Client: A loop glutamate on my target, an intracellular sulfur oxidation DsrE/DsrF family protein from Burkholderiales, nestles against my nanobody's framework.

The target is: MSDQAVLKVVLHAPTADALQRARSNAGNLLREEPGAHVKIVLNAQAAIAALDEPQEALDAITWLCPNTLNRANRQNRAPLQVLAHGAILELARLQQDGWAYIRT

The starting nanobody is: EVQLVESGGGLVQPGGSLTLSCAASGFTSPEYFMAWYRQAPGKKRELVAGIIHSGTTVYMDSVKGRFTISRDNAKNSVYLQMNSLRAEDTAVYYCAATDLANLKVKYWGQGTLVTVSS

The predicted pose of the binder on its target:
Amino acid sequence: MSDQAVLKVVLHAPTADALQRARSNAGNLLREEPGAHVKIVLNAQAAIAALDEPQEALDAITWLCPNTLNRANRQNRAPLQVLAHGAILELARLQQDGWAYIRT
Amino acid sequence: EVQLVESGGGLVQPGGSLTLSCAASGFTSPEYFMAWYRQAPGKKRELVAGIIHSGTTVYMDSVKGRFTISRDNAKNSVYLQMNSLRAEDTAVYYCAATDLANLKVKYWGQGTLVTVSS
């Protein structure tokens, strides 16, 4: 790892179509910048789509909004992660911590 | 020519340990999600553990705390340290590389047998 600042990117997807773009973009980011930290944060219909469509390479860096899970009466599926708080709060906190925010 | 070569499988008693190694050649590993899968007789192949270049790891629930995946990018190698082995861990273990450009497994190794038996 170099001494320069590490790129940190959070990709936000609120819809099923945005989820597909987030997965593609996460793959491209990790390929082009292997040292980057990448998270995918999902709320609304994107979180439900991720439960239904596994992506084994990216699910471990994919975080679901707990409010979405509760509202939809769905249980999480490993290795998908569940945020400690709602997605909007967590996204705001990530941005305060220097994460580049990209809505897909 | 791209190759993934697994090694380290064998017979071990319950509670024992093994280290699996996967040596990759013919590609640069930073572009891939590297993972170990396993397949027991009569079962579907399942993801055991995976790692991306940044060091982020994933584990199936039944192996968390017992197995550790790591990678050595200088040696183009991936390792699976298996501790506290149980009979249900008996399987053929495969190294795999998922192409991050299309998110599909592109290369599979030939597999190494792990048998956990008294």

Consultant: That is target E56, numbering each chain sequentially rather than by an antibody scheme. It hydrogen-bonds to binder Y37 and lies against binder F33 and L47. All structures and outcomes here come from computation, not measurement.

Client: The first candidate has I52L, T56Y, T98L and A101Y. In order, the old residues touch target L30, I61, A57 (faintly) and R31.

Consultant: It ranks worse, so the start remains the working design. No reliable pose emerges to show which change is responsible.

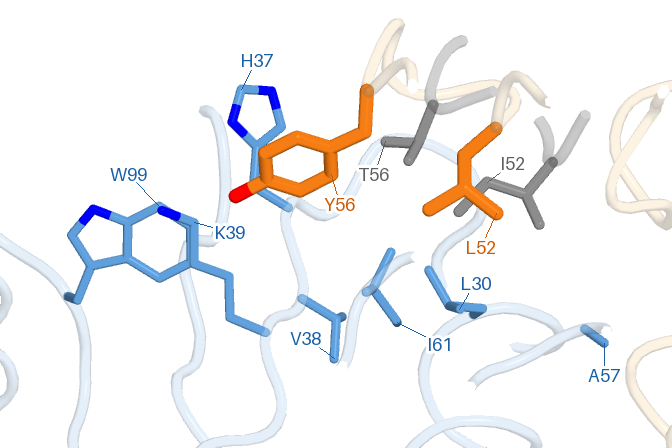
T56Y and I52L near target L30, A57 and I61, with old side chains gray, new ones orange and target residues blue. Here and below, any dashes link polar atoms that lie close in one sampled model; the text goes by what most predictions agree on, which may be fewer bonds.

Client: What about P30F, A101Q and L103H? Binder P30 meets target P34 and A101 meets target R31, while L103 rests against target R23, Q55 and L58, its backbone hydrogen-bonding to Q55.

Consultant: Predicted binding is far weaker, with no dependable pose. Losing the leucine's nonpolar fit may matter, but that change is not isolated.

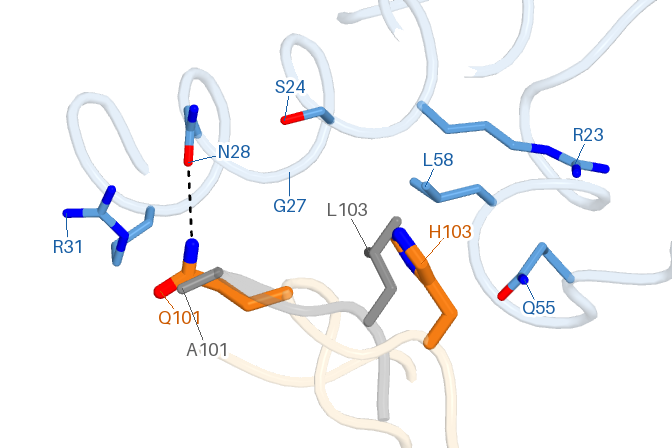
L103H and A101Q beside target R23, R31, Q55 and L58.

Client: And E31T, I52Y, T98L and L103S? Binder E31 lies against target R31, and the others have the contacts already described.

Consultant: That ranks worse. The binder's placement is uncertain, so contacts cannot explain why.

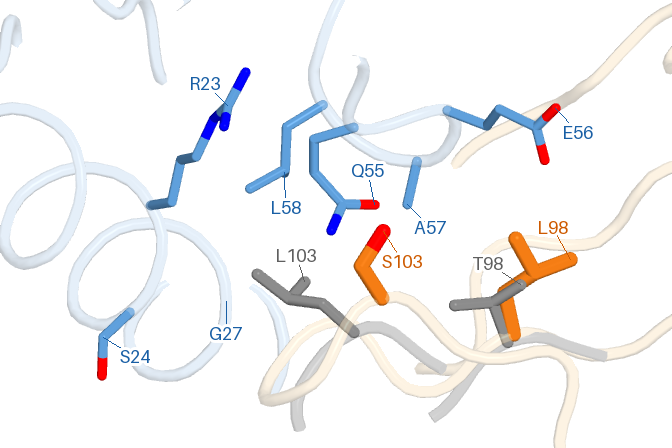
L103S and T98L, overlaid on the earlier pose, near target R23, Q55, A57 and L58.

Client: Take P30F, E31G and V58A. Binder P30 touches target P34, E31 touches target R31, and V58 spans target A60 and P79.

Consultant: It ranks far better and becomes the working design. F30 keeps target P34, A58 keeps target P79, and G31 has no steady partner. Binder H53 gains target L30 and a hydrogen bond to the P34 backbone, while binder T56 reaches target A60. Trimming side chains may let CDR2 settle closer, though no single change can take the credit.

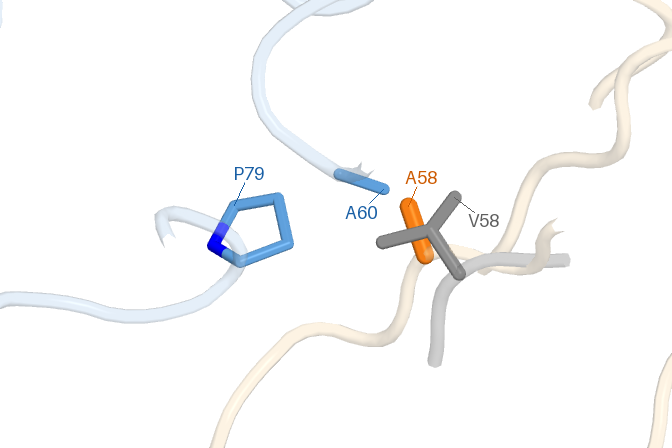
V58A beside target A60 and P79.

Client: Next come Y59H, T98N, A101T and L103F. Binder Y59 grazes target A78 and P79, T98 grazes target A57, and A101 and L103 have the same neighbors as at the start.

Consultant: This one ranks far worse. T101 and F103 retain those neighbors, and binder S54 and A58 gain target H37 and A60, but binder F33 loses target E56 and T56 loses target A60. Extra bulk in CDR3 may shift the whole binder.

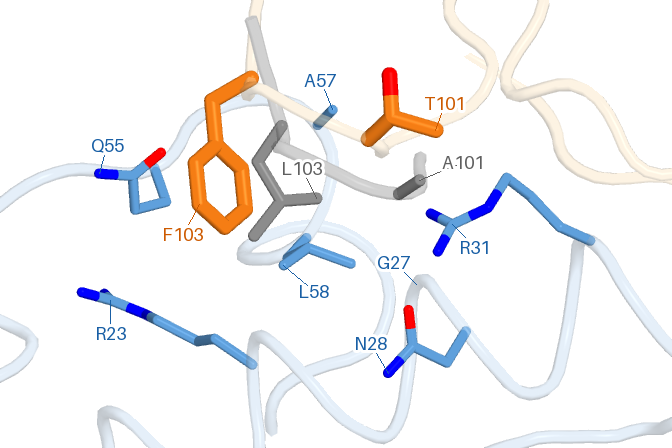
L103F and A101T among target R23, R31, Q55 and L58.

Client: What does T57M do alone? The threonine only brushes target A60.

Consultant: Predicted binding is about the same, and the change is not kept. Methionine also just brushes A60, while binder H53 adds a hydrogen bond to the target L30 backbone. This side chain probably contributes little.

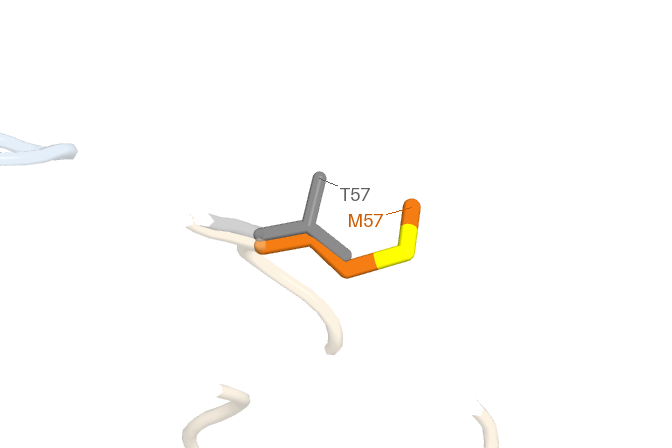
T57M, with no target residue close enough to draw.

Client: And Y59M, where the tyrosine skims target A78 and P79?

Consultant: It ranks better and joins the working design. Methionine skims the same pair. Binder D99 gains a salt bridge to target R31, while binder H53 loses its contact with target L30 and its hydrogen bond to target P34. The local contacts do not explain the gain.

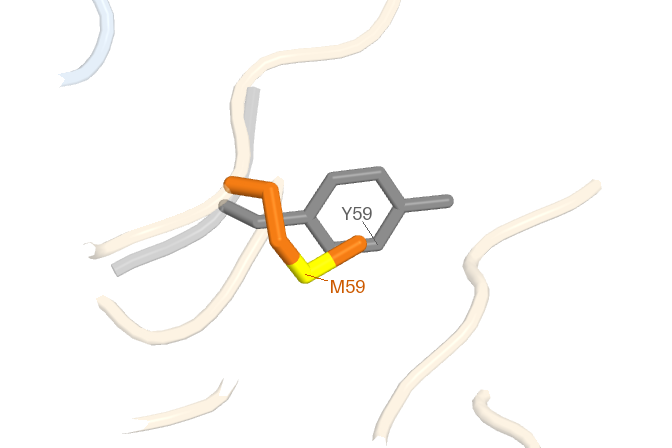
Y59M, with no target residue within drawing range.

Client: Consider G31W, A58V and A101D. Binder G31 lightly touches target L30, R31 and P34, A58 meets target P79, and A101 meets target R31.

Consultant: Predicted binding is far weaker, and no trustworthy pose results. Aspartate might seem a natural partner for arginine, but all three changes add bulk where room may be scarce.

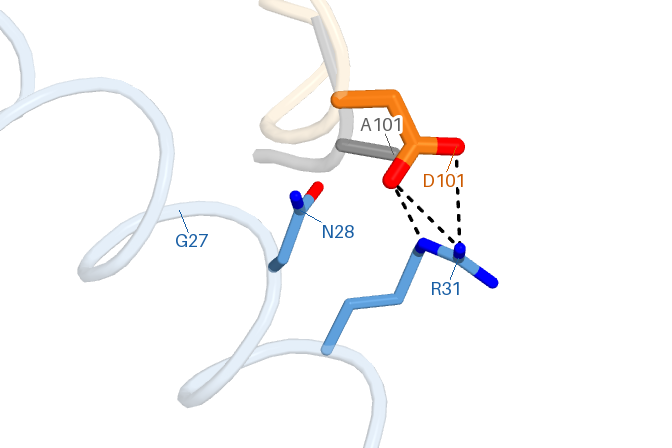
A101D near target G27, N28 and R31.

Client: How about G31D, A101V and L103F? The first two old residues adjoin target R31, and the leucine sits among target R23, Q55 and L58.

Consultant: The candidate ranks far worse. D31 has no steady contact, V101 keeps target R31, and F103 adds target G27 and A57. However, binder T56, A58 and D61 lose target A60, P79 and A78, respectively. A bulkier CDR3 may lift the opposite edge of the interface.

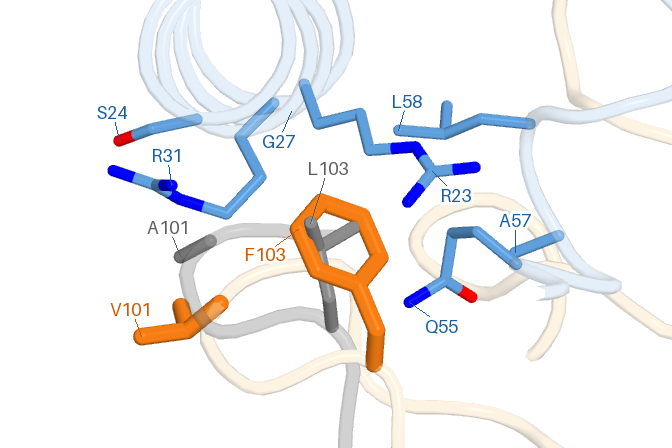
L103F and A101V with target R23, G27, R31, A57 and L58.

Client: What of G31Y alone, replacing the glycine that skirts target L30, R31 and P34?

Consultant: It ranks worse. Tyrosine leans on target P34, binder I52 gains target L30, and binder H53 hydrogen-bonds to the backbones of both, yet binder D99 loses its salt bridge. The position may need glycine's small size or backbone freedom more than added contact.

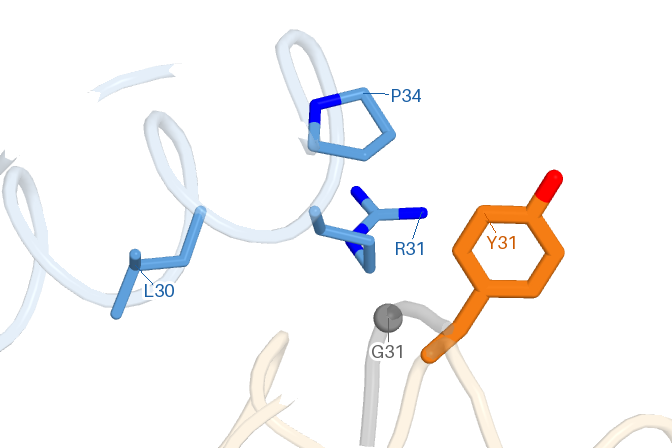
G31Y beside target L30, R31 and P34.

Client: Then G31L, F33N, H53M and S54F? Binder F33 covers target E56 and A57, H53 rests on target P34, and G31 and S54 graze that proline.

Consultant: Far weaker predicted binding, without a settled pose. Removing the aromatic ring beside target E56 is one plausible cause among several.

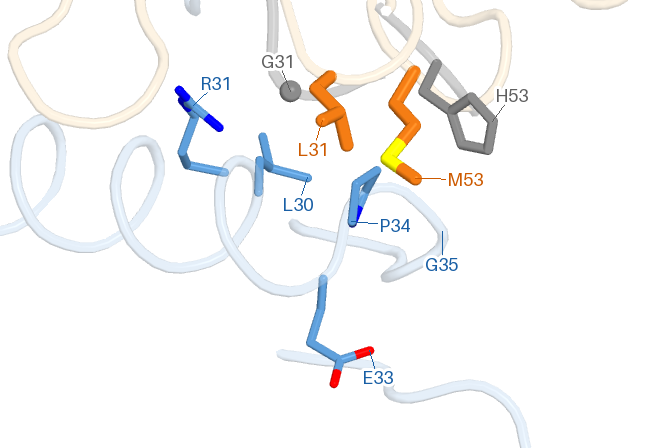
G31L and H53M, overlaid on the earlier pose, near target L30, R31 and P34.

Client: Suppose T57W, M59F, T98I and L103A. The first three old residues hardly reach the target, whereas the leucine contacts target R23, Q55 and L58.

Consultant: That ranks far worse, and its pose is unreliable. Alanine may leave the leucine's space unfilled, although the other changes could contribute.

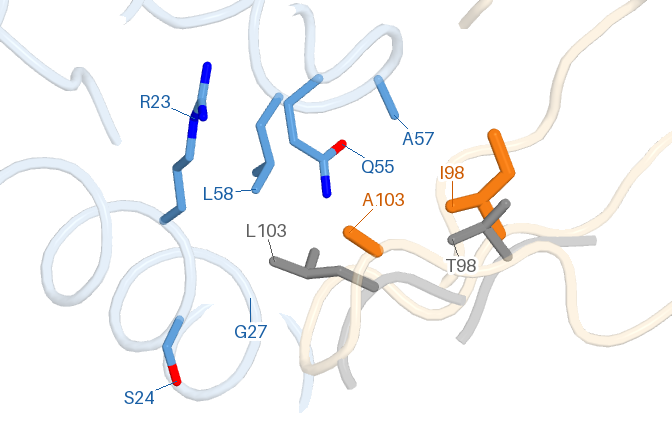
L103A and T98I near target R23, Q55, A57 and L58.

Client: What happens with F30V, I52K and A101L? Binder F30 meets target P34, I52 brushes target L30, A57 and I61, and A101 meets target R31.

Consultant: Predicted binding is far weaker. With no convincing pose, I can only suggest that lysine's charge suits those nonpolar neighbors poorly, or that leucine crowds the target helix.

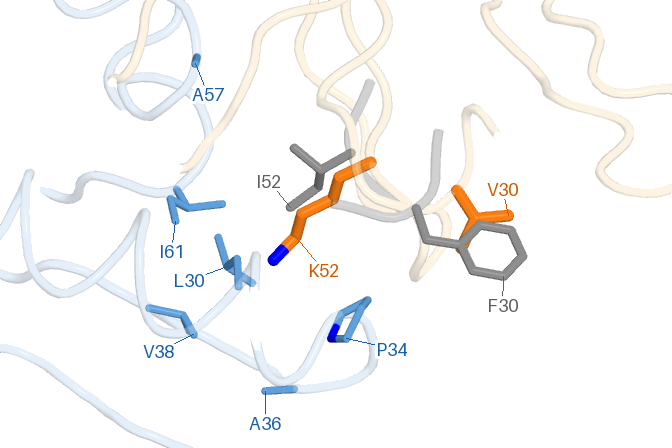
I52K and F30V near target L30, P34, A57 and I61.

Client: Another candidate has T28D, H53G, T57A and A101G. Binder T28 has no steady contact, H53 lies on target P34, T57 grazes target A60, and A101 lies on target R31.

Consultant: It ranks better, so all four enter the working design. D28 stays without a partner, A57 still grazes target A60, G53 grazes target P34, and G101 skims target G27, N28 and R31. Binder S54 gains a backbone-to-backbone hydrogen bond with target P34 and binder L100 gains target L30, though binder D99 loses its salt bridge. The glycines may allow a closer approach, but neither is isolated here.

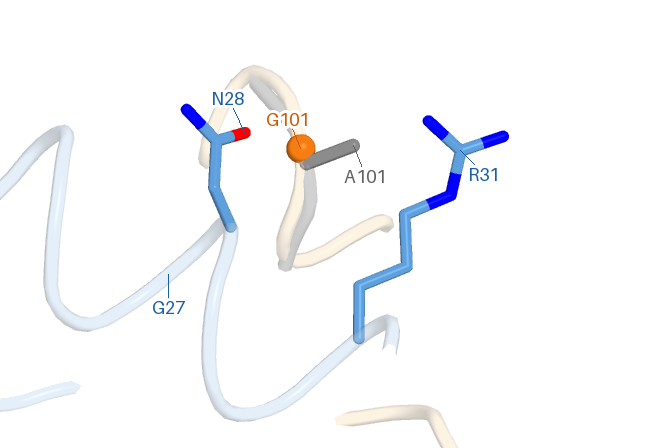
A101G beside target G27, N28 and R31.

Client: And G31S, F33L, I52R and G101K? Both glycines lightly touch target R31, binder F33 covers target E56 and A57, and I52 meets target L30.

Consultant: This ranks far worse and yields no credible pose. Long, positive side chains probably fit badly beside nonpolar L30 and positive R31 on the target.

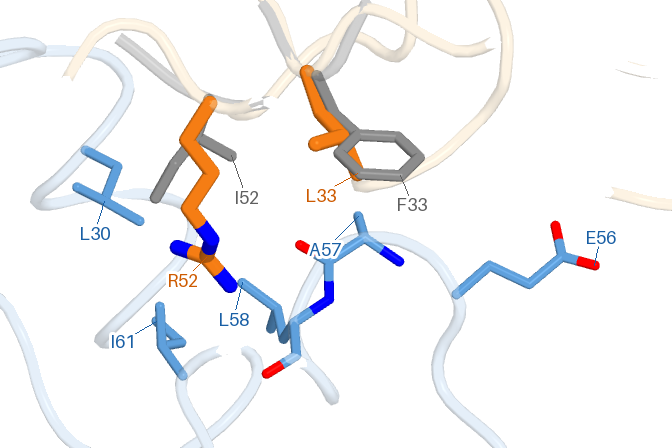
I52R and F33L, overlaid on the earlier pose, near target L30, E56 and A57.

Client: How does I52V fare, shortening the side chain that touches target L30?

Consultant: Predicted binding is weaker. Valine contacts target I61 instead. Binder F33 and A58 gain target A60 and S54 gains target H37, but T56 loses target A60 and L103 loses target R23. Reaching L30 appears to be useful.

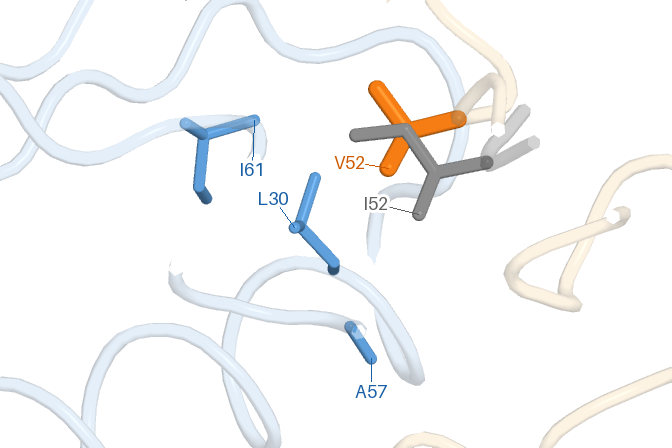
I52V among target L30, A57 and I61.

Client: What about F30S, I52H and S54N? Binder F30 lies over target P34 and G35, I52 touches target L30, and S54 has its backbone bond to P34.

Consultant: The ranking is about level, so the working design stays. S30 only grazes target P34. H52 keeps target L30 and hydrogen-bonds to the target A57 backbone. N54 retains the backbone bond, touches target G35 and hydrogen-bonds to the target A36 backbone. These gains may offset the lost ring.

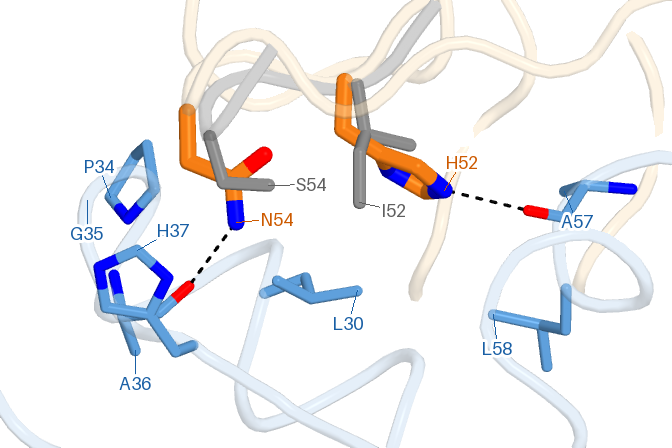
S54N and I52H near target L30, P34, G35, A36 and A57.

Client: And G53L, where glycine just reaches target P34?

Consultant: Predicted binding is essentially unchanged, and the change is not carried forward. Leucine rests on P34, and target R31 gains contact with binder Y32 and a salt bridge with binder D99. Meanwhile, binder S54 loses its backbone bond and L100 loses target L30. It looks like an even trade.

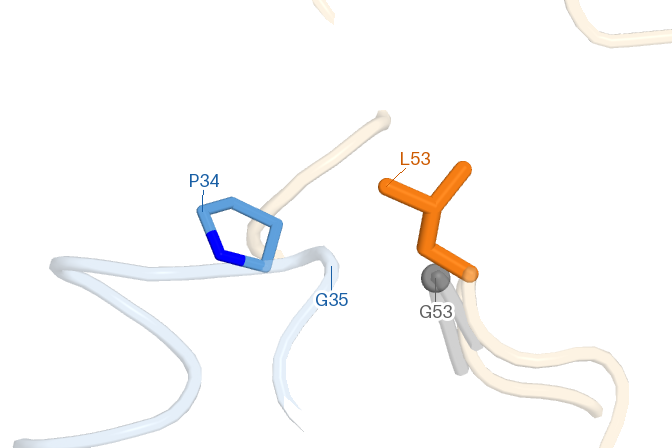
G53L beside target P34 and G35.

Client: Which design is best overall?

Consultant: The one carrying T28D, P30F, E31G, H53G, T57A, V58A, Y59M and A101G. It ranks far better than the start, with a confidently predicted interface.

Its sequence is: EVQLVESGGGLVQPGGSLTLSCAASGFDSFGYFMAWYRQAPGKKRELVAGIIGSGTAAMMDSVKGRFTISRDNAKNSVYLQMNSLRAEDTAVYYCAATDLGNLKVKYWGQGTLVTVSS

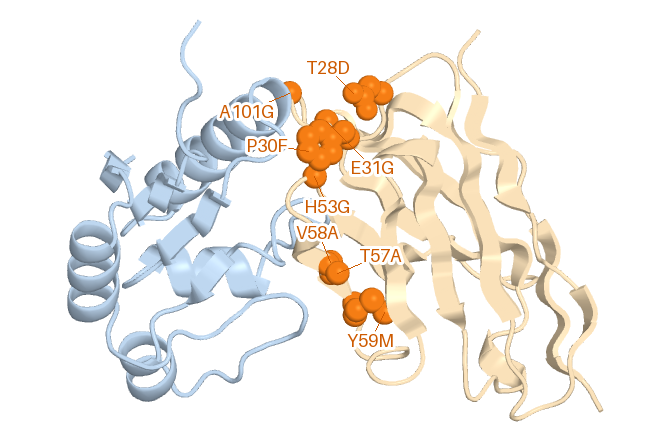
The final complex, with the target pale blue, the binder pale orange and side chains that differ from the start as orange spheres.

Client: So what does this target want from a binder?

Consultant: The predictions favor a close, largely nonpolar fit. Binder F33, Y37 and L47 surround target E56, with the tyrosine supplying a hydrogen bond. In CDR3, L100 meets target G27 and L30, and L103 meets target R23, Q55 and L58. Every candidate replacing F33 or L103 ranks worse, though always with other changes present, and Y37, L47 and L100 are never varied.

Binder position 52 seems to need an uncharged side chain shaped to reach target L30, with isoleucine retained and histidine tolerated in one combination. Binder F30 and the S54 backbone hold target P34. Binder T56 covers target A60 and I61, while A58, M60 and D61 line the target loop at A78 and P79. At binder position 59, methionine is favored over tyrosine.

The predictions also favor glycine at binder positions 31 and 101, beside target R31, although only position 31 has a single change supporting that. They argue against bulk or charge at those two positions, positive charge at 52, and counting on extra contacts in one spot when they may disturb the fit elsewhere.